Student: The target is a cytotoxic translational repressor of a Campylobacterales toxin-antitoxin system, possibly just one domain: MYSIETLEEVEDDLLLLPKEVLVEALAYFDKYKTNPFQYSQPLENKGGRDLRGCRKTYIANATYRIILQVEKGVAKIVSIICVGERNNMDAYNTAHARLNLQK

The starting binder is this nanobody: QVQLVESGGRLVQTGGSLRLSCAASGDTFSIIVPGWFRQAPGKEREFVAAIFDEDNPEYYADSVAGRFTISRDNAKNTVALQMNSLKPEDTAIYYCAAFPLSISRRFDTYWGQGTQVTVSS

The predicted pose of the binder on its target:
């Protein structure tokens, strides 16, 4: 089973979601506990940024998305990086900025 | 720590009505998103209804809107789902769920064991 954690900024992401989208996102966080790879796709074609281990899930008829990172190693951890509208967010730039600020 | 127990599932005829109940126990009610989900055989679990708090509107999946009513009784720590005009496609195991809105660093979910609803033709 994977532990599910979120970055600080994700609480604000979730509060901005329509309630229907919020419920779907929370249901996917629960699904990640058993198999994050089954319920997400890898991010690809990264423009010079190190986003290894990042994955995405489209929700709400592909109008919103969850960006997550699955950590390799001894602990099984899924880190939720951001949740937002597909059209209003550069997933690579947002995820990269949040991950670098955690360092 | 929250424990959830559903009750009320049974066999009913098409067009009938049924009321499900979910009793919560454990921590004081800091649960902010109680709701109902359902899972039909061979399908993924799907959202049915949610009630966010006493001041926010209830929210329903399109497939049940106008037929189902979710309600909350904070004095009894219960959530109910009134299901009217039932159809065979409403046949499923119905799960009570609680998603804590202290969605800071750790995410935990609470699910009941489920109650079977069967709607016969």
């Amino acid at each position: 089973m994977y532990s599910i954690e979120t970055l600080e900024e994700v609480e604000d992401d979730l509060l901005l979601l329509p309630k229907e989208v919020l419920v779907e996102a929370l249901a996917y966080f629960d699904k990640y506990k058993t198999n994050p790879f089954q319920y997400s796709q890898p991010l690809e074609n990264k423009g010079g940024r190190d986003l290894r281990g990042c994955r995405k899930t489209y929700i709400a008829n592909a109008t919103y998305r969850i960006i997550l990172q699955v950590e390799k190693g001894v602990a099984k951890i899924v880190s939720i990086i951001c949740v937002g509208e597909r059209n209003n967010m550069d997933a690579y730039n947002t995820a990269h900025a949040r991950l670098n600020l955690q360092k | 720590q929250v424990q959830l127990v559903e009750s009320g599932g049974r066999l009913v005829q098409t067009g009938g009505s049924l009321r499900l109940s979910c009793a919560a126990s454990g921590d004081t009610f800091s649960i902010i998103v109680p709701g109902w989900f359902r899972q039909a055989p061979g399908k993924e679990r799907e959202f049915v209804a949610a009630i966010f708090d006493e001041d926010n509107p209830e929210y329903y999946a399109d497939s049940v809107a106008g037929r189902f009513t979710i309600s909350r009784d904070n004095a009894k720590n219960t959530v109910a789902l009134q299901m009217n005009s039932l159809k065979p496609e409403d046949t499923a195991i119905y799960y009570c769920a609680a998603f804590p809105l202290s969605i800071s660093r750790r995410f935990d979910t609470y699910w009941g064991q489920g109650t079977q609803v069967t709607v016969s033709s």

How does it sit?

Tutor: All structures and binding outcomes here come from a model, with nothing measured. Numbering is sequential along each chain, rather than by an antibody scheme.

The binder's CDR3 runs alongside a target strand, with F107 and R105 making backbone hydrogen bonds to target I4 and T6. F107 also rests against target I4, L26 and F29. Binder F47, F52, Y59 and F99 line the helix bearing E20, V23 and L26, while T109 and W111 reach target D30 and K33.

Student: Should the S104R variant bind worse than this baseline?

Tutor: No, it is predicted to bind about the same. The serine's hydrogen bond involving the backbone at target T6 disappears, and arginine only grazes E11. Binder I103 and F107 gain contacts with target T6 and K33, but T109 loses its bond to K33. These changes may cancel, and S104 stays.

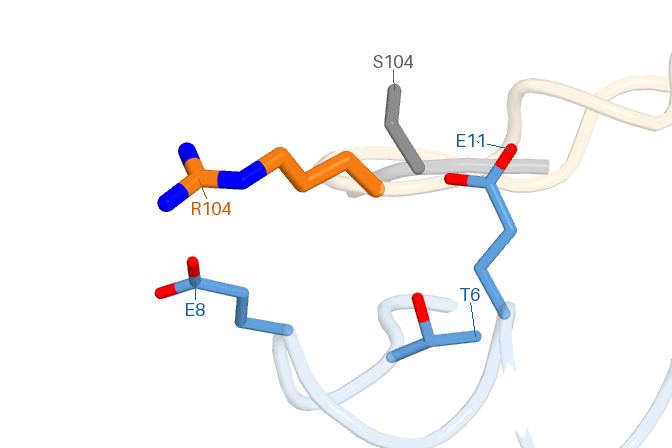
S104R near target T6, E8 and E11, with the old side chain gray, the new one orange and target residues blue. Here and below, any dashes link polar atoms that lie close in one sampled model; the text counts only contacts that most of the models share.

Student: Is T109S a swap I'd regret ordering?

Tutor: No, it improves predicted binding. In CDR3, threonine leans on target D30 and hydrogen-bonds to K33, whereas serine bonds to both. Losing the methyl group may let the hydroxyl settle between these charged residues. This variant becomes the baseline.

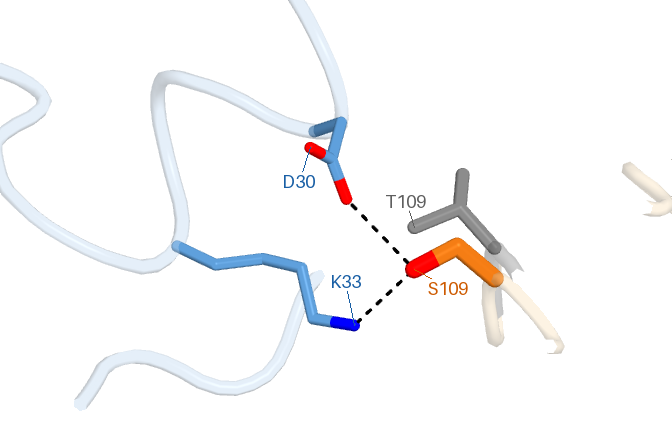
T109S with target D30 and K33.

Student: Would you expect D53M to help the binder engage?

Tutor: No, modelled engagement seems unaffected. Neither residue at this CDR2 position makes a lasting target contact, so methionine's hydrophobic chain apparently has nothing to cover. The baseline keeps D53.

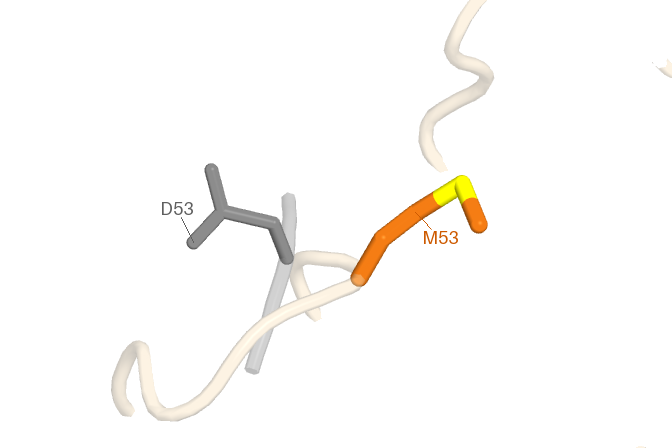
D53M, with no target residue close enough to draw.

Student: Does I32L help or hurt?

Tutor: It hurts predicted binding. This CDR1 isoleucine has no consistent target contact, yet with leucine the binder cannot be placed reliably. The contacts don't explain it, though isoleucine's branching might support the loop's shape. I32 stays.

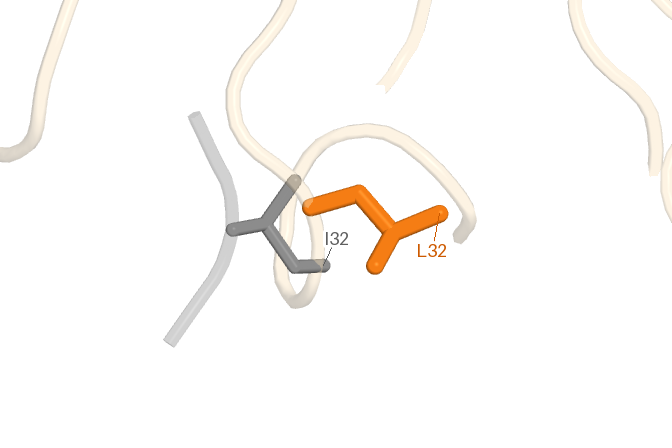
I32L, with no target residue within drawing range.

Student: Should F52Y with L101I be considered a gain-of-binding variant?

Tutor: No, it is computed to lose binding. In CDR2, F52 lies against target K19 and V23, while tyrosine, with its extra hydroxyl, lies against K19 and L22. In CDR3, position 101 trades a faint touch on L26 for packing against L22, and binder F37 picks up V23. The rearranged hydrophobic patch may fit less well, but neither swap can be blamed alone. Both are dropped.

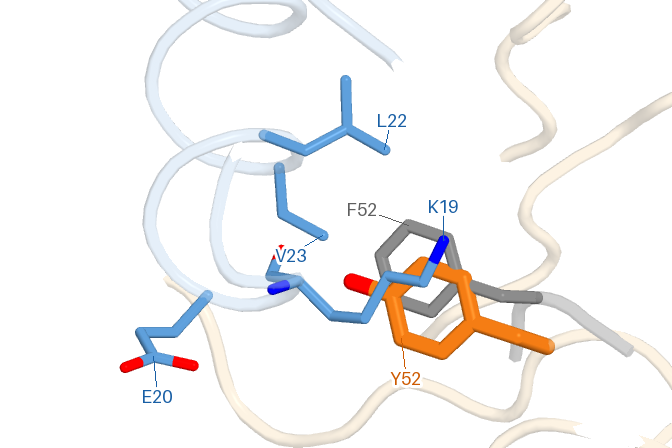
F52Y with target K19, E20, L22 and V23.

Student: What is the expected binding outcome of F107E?

Tutor: Probably greatly diminished binding. Besides its backbone bond to target I4, F107 nestles among I4, L26, F29 and D30. With glutamate, no dependable binding arrangement emerges. A negative charge presumably suits neither the hydrophobic residues nor the nearby aspartate. The baseline is unchanged.

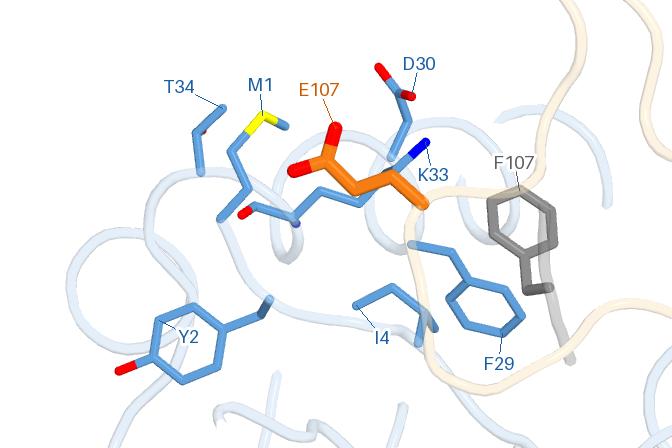
F107E laid onto the earlier design's pose, with target residues including I4, F29, D30 and K33.

Student: Should V33I bind worse than the baseline?

Tutor: No, the prediction is about the same. This CDR1 valine has no persistent contact, and the slightly larger isoleucine just brushes target L22 and L26. The chemistry matches, but the touch seems too light to matter. V33 stays.

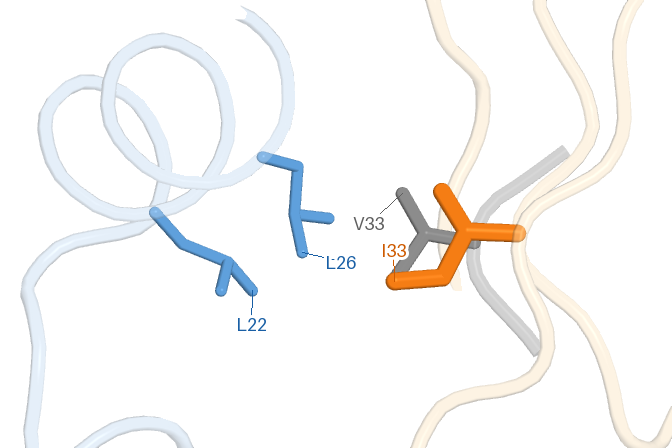
V33I with target L22 and L26.

Student: Would I regret ordering Y59H?

Tutor: Not really, as predicted binding is essentially unchanged. Both rings rest against target E20 from CDR2, suggesting that this spot doesn't specifically need tyrosine. With no gain, Y59 remains.

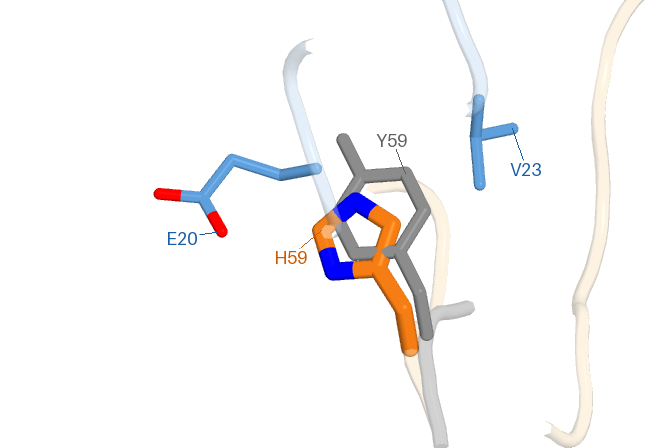
Y59H with target E20 and V23.

Student: Would you expect F107M to help engagement?

Tutor: No, it should hinder it severely, according to the model. Phenylalanine's contacts with target I4, L26, F29 and D30 give way to an uncertain placement of the binder. Methionine is hydrophobic too, so that property alone seems insufficient. A broad, rigid ring may be needed to fill the site and steady the backbone pairing. F107 is kept.

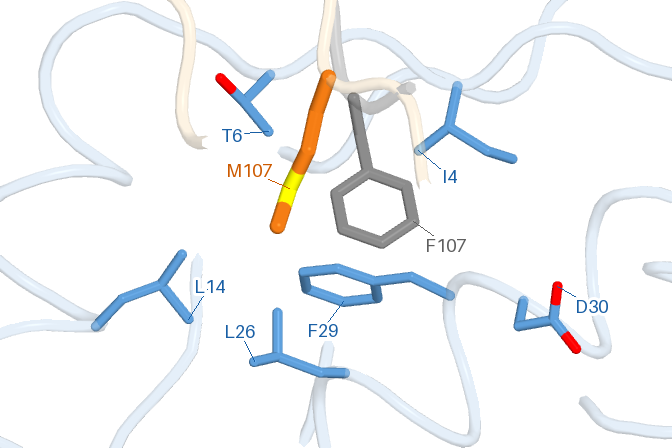
F107M with target I4, T6, L14, L26, F29 and D30.

Student: Does R105K help or hurt?

Tutor: It hurts, in the prediction. Both residues are positive and make the same backbone bond to target T6, so the contacts leave the loss unexplained. Arginine's broader tip may better suit nearby target E8, but that is a guess. R105 stays.

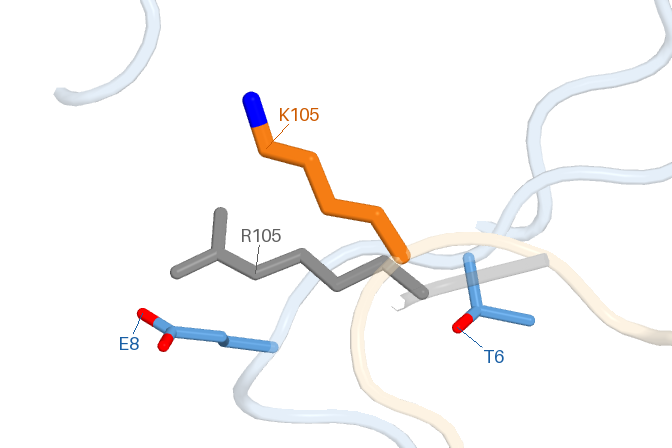
R105K with target T6 and E8.

Student: Does P100A count as a gain-of-binding variant?

Tutor: Yes, it gains predicted binding. Neither residue at this CDR3 position holds a target contact, but binder I31 now meets target L14, and L101 meets E11. Removing proline's backbone constraint may let the loops settle closer. This variant is the new baseline.

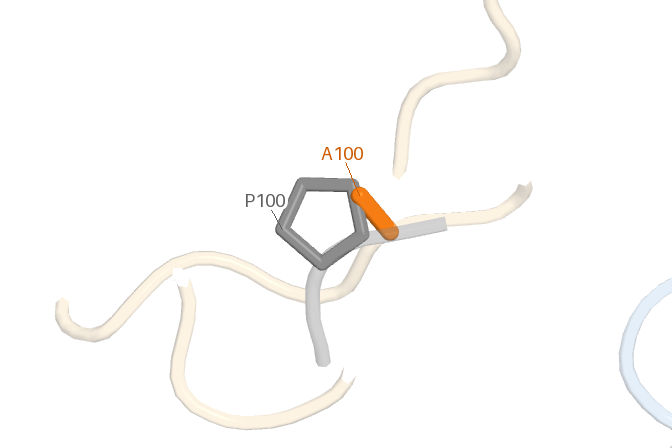
P100A, with no target residue near enough to show.

Student: What outcome is expected for F107H with S109Y?

Tutor: Probably much weaker binding. The baseline has F107 against target I4, L26, F29 and D30, and S109 bonded to D30 and K33. The variant yields no trustworthy pose. Histidine is smaller and more polar than phenylalanine, and tyrosine may crowd serine's spot. The earlier losses at 107 make histidine a suspect, but the effects aren't separated. Neither swap is kept.

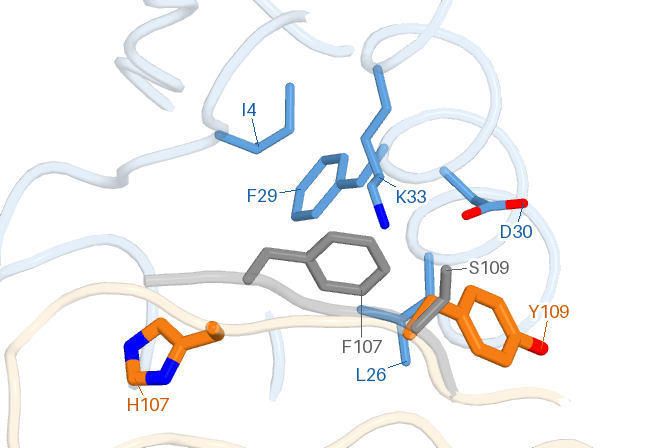
F107H and S109Y laid onto the earlier design's pose, with target I4, L26, F29, D30 and K33.

Student: Should I31L with E58D bind worse than the baseline?

Tutor: No, it is expected to bind about equally. In CDR1, I31 touches target E11, L14 and L15, while leucine retains only L14. Neither acid at CDR2 position 58 has a stable contact. The reduced packing seems tolerated in this pair, and the baseline stands.

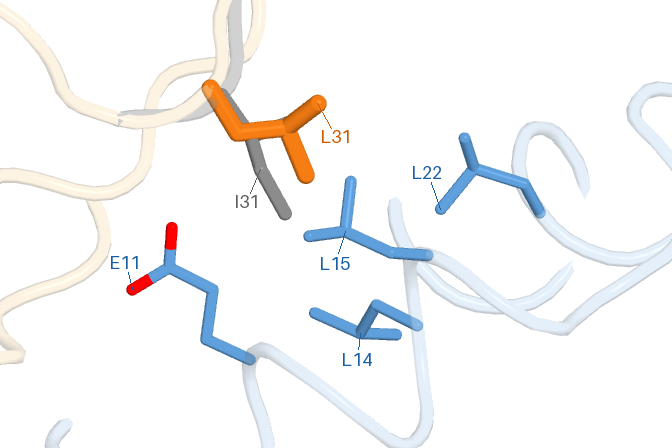
I31L with target E11, L14, L15 and L22.

Student: Is P57D with E58T something I'd regret ordering?

Tutor: No, computed binding improves. Neither original CDR2 residue holds onto the target. Afterwards, D57 lightly touches target K19 and T58 stays clear, while binder D55 gains a salt bridge to K19. A reshaped loop may present its negative charge better to that lysine, though neither swap can take sole credit. Both enter the baseline.

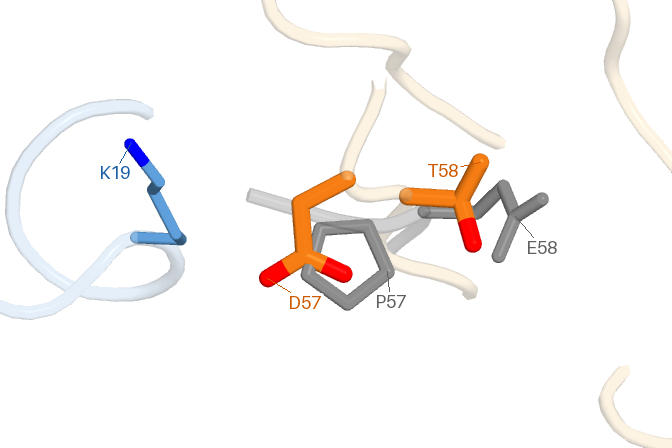
P57D and E58T with target K19.

Student: Would you expect I31R with D55W to help?

Tutor: No, the pair is predicted to hinder engagement. I31 sits against target E11, whereas arginine only skims E11 and L15, forming no salt bridge. Tryptophan gives up D55's bridge to K19 without a replacement contact, and binder F99 loses target A27. The missing bridge is a plausible cause, but either swap could contribute. Both are dropped.

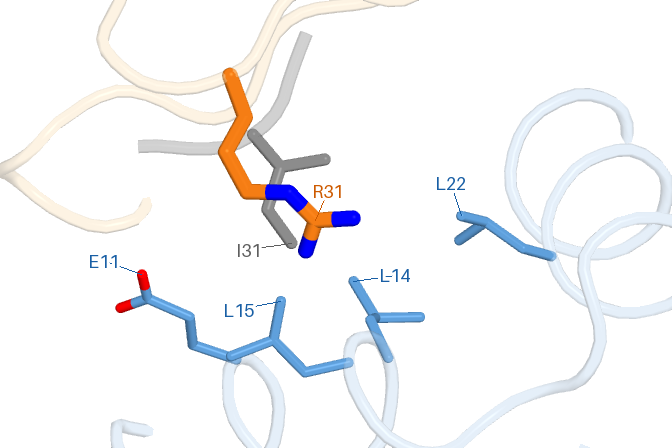
I31R with target E11, L14, L15 and L22.

Student: Does E54I help or hurt?

Tutor: Neither, by prediction. Both side chains barely reach target L15 from CDR2, probably too little for isoleucine's hydrophobicity to pay off. E54 stays.

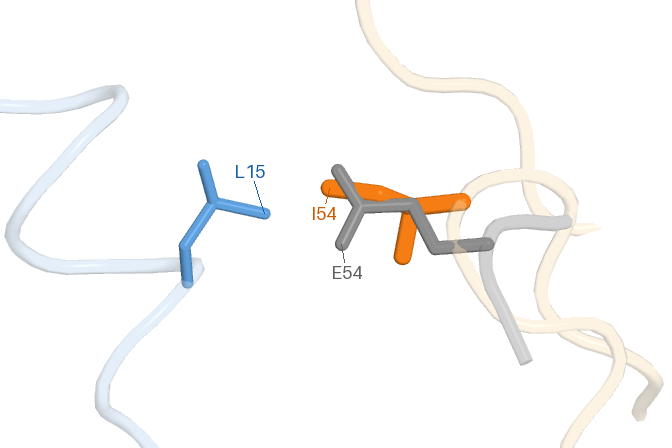
E54I with target L15.

Student: Which design is best overall?

Tutor: The one carrying T109S, P100A, P57D and E58T. It is predicted to bind far better than the start, with a confidently modelled interface.

Its sequence is: QVQLVESGGRLVQTGGSLRLSCAASGDTFSIIVPGWFRQAPGKEREFVAAIFDEDNDTYYADSVAGRFTISRDNAKNTVALQMNSLKPEDTAIYYCAAFALSISRRFDSYWGQGTQVTVSS

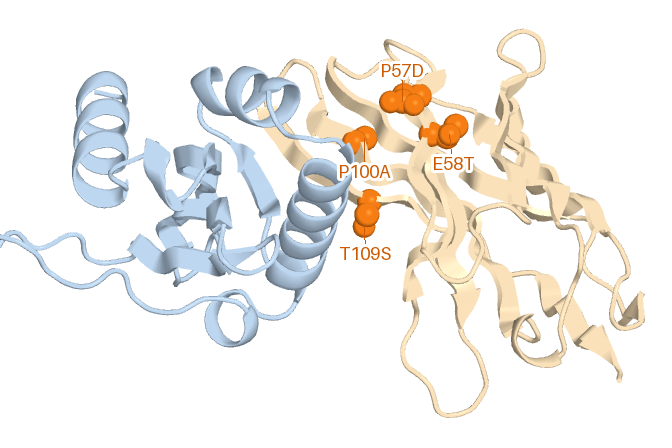
The whole final complex, with the target pale blue, the binder pale orange and side chains that differ from the start as orange spheres.

Student: So what does this target want from a binder?

Tutor: The predictions favor CDR3 backbone pairing with target I4 and T6, with arginine at 105 and, above all, phenylalanine at 107 against target I4, L26 and F29. Along the helix, binder V33, F47, F52 and F99 supply hydrophobic cover for target L22, V23, L26 and A27, and either tyrosine or histidine at 59 serves against E20.

Around that core, they favor matched polar partners: a small hydroxyl at 109 for target D30 and K33, with binder D108 and D55 forming salt bridges to K33 and K19. They also favor alanine at 100 and the D57 and T58 pair, which seem to act largely through loop shape.

They argue against replacing F107, even with methionine, and against the seemingly mild I32L and R105K. The pairs F52Y with L101I and I31R with D55W are also best avoided, and added hydrophobicity at 53 or 54 brings no predicted gain.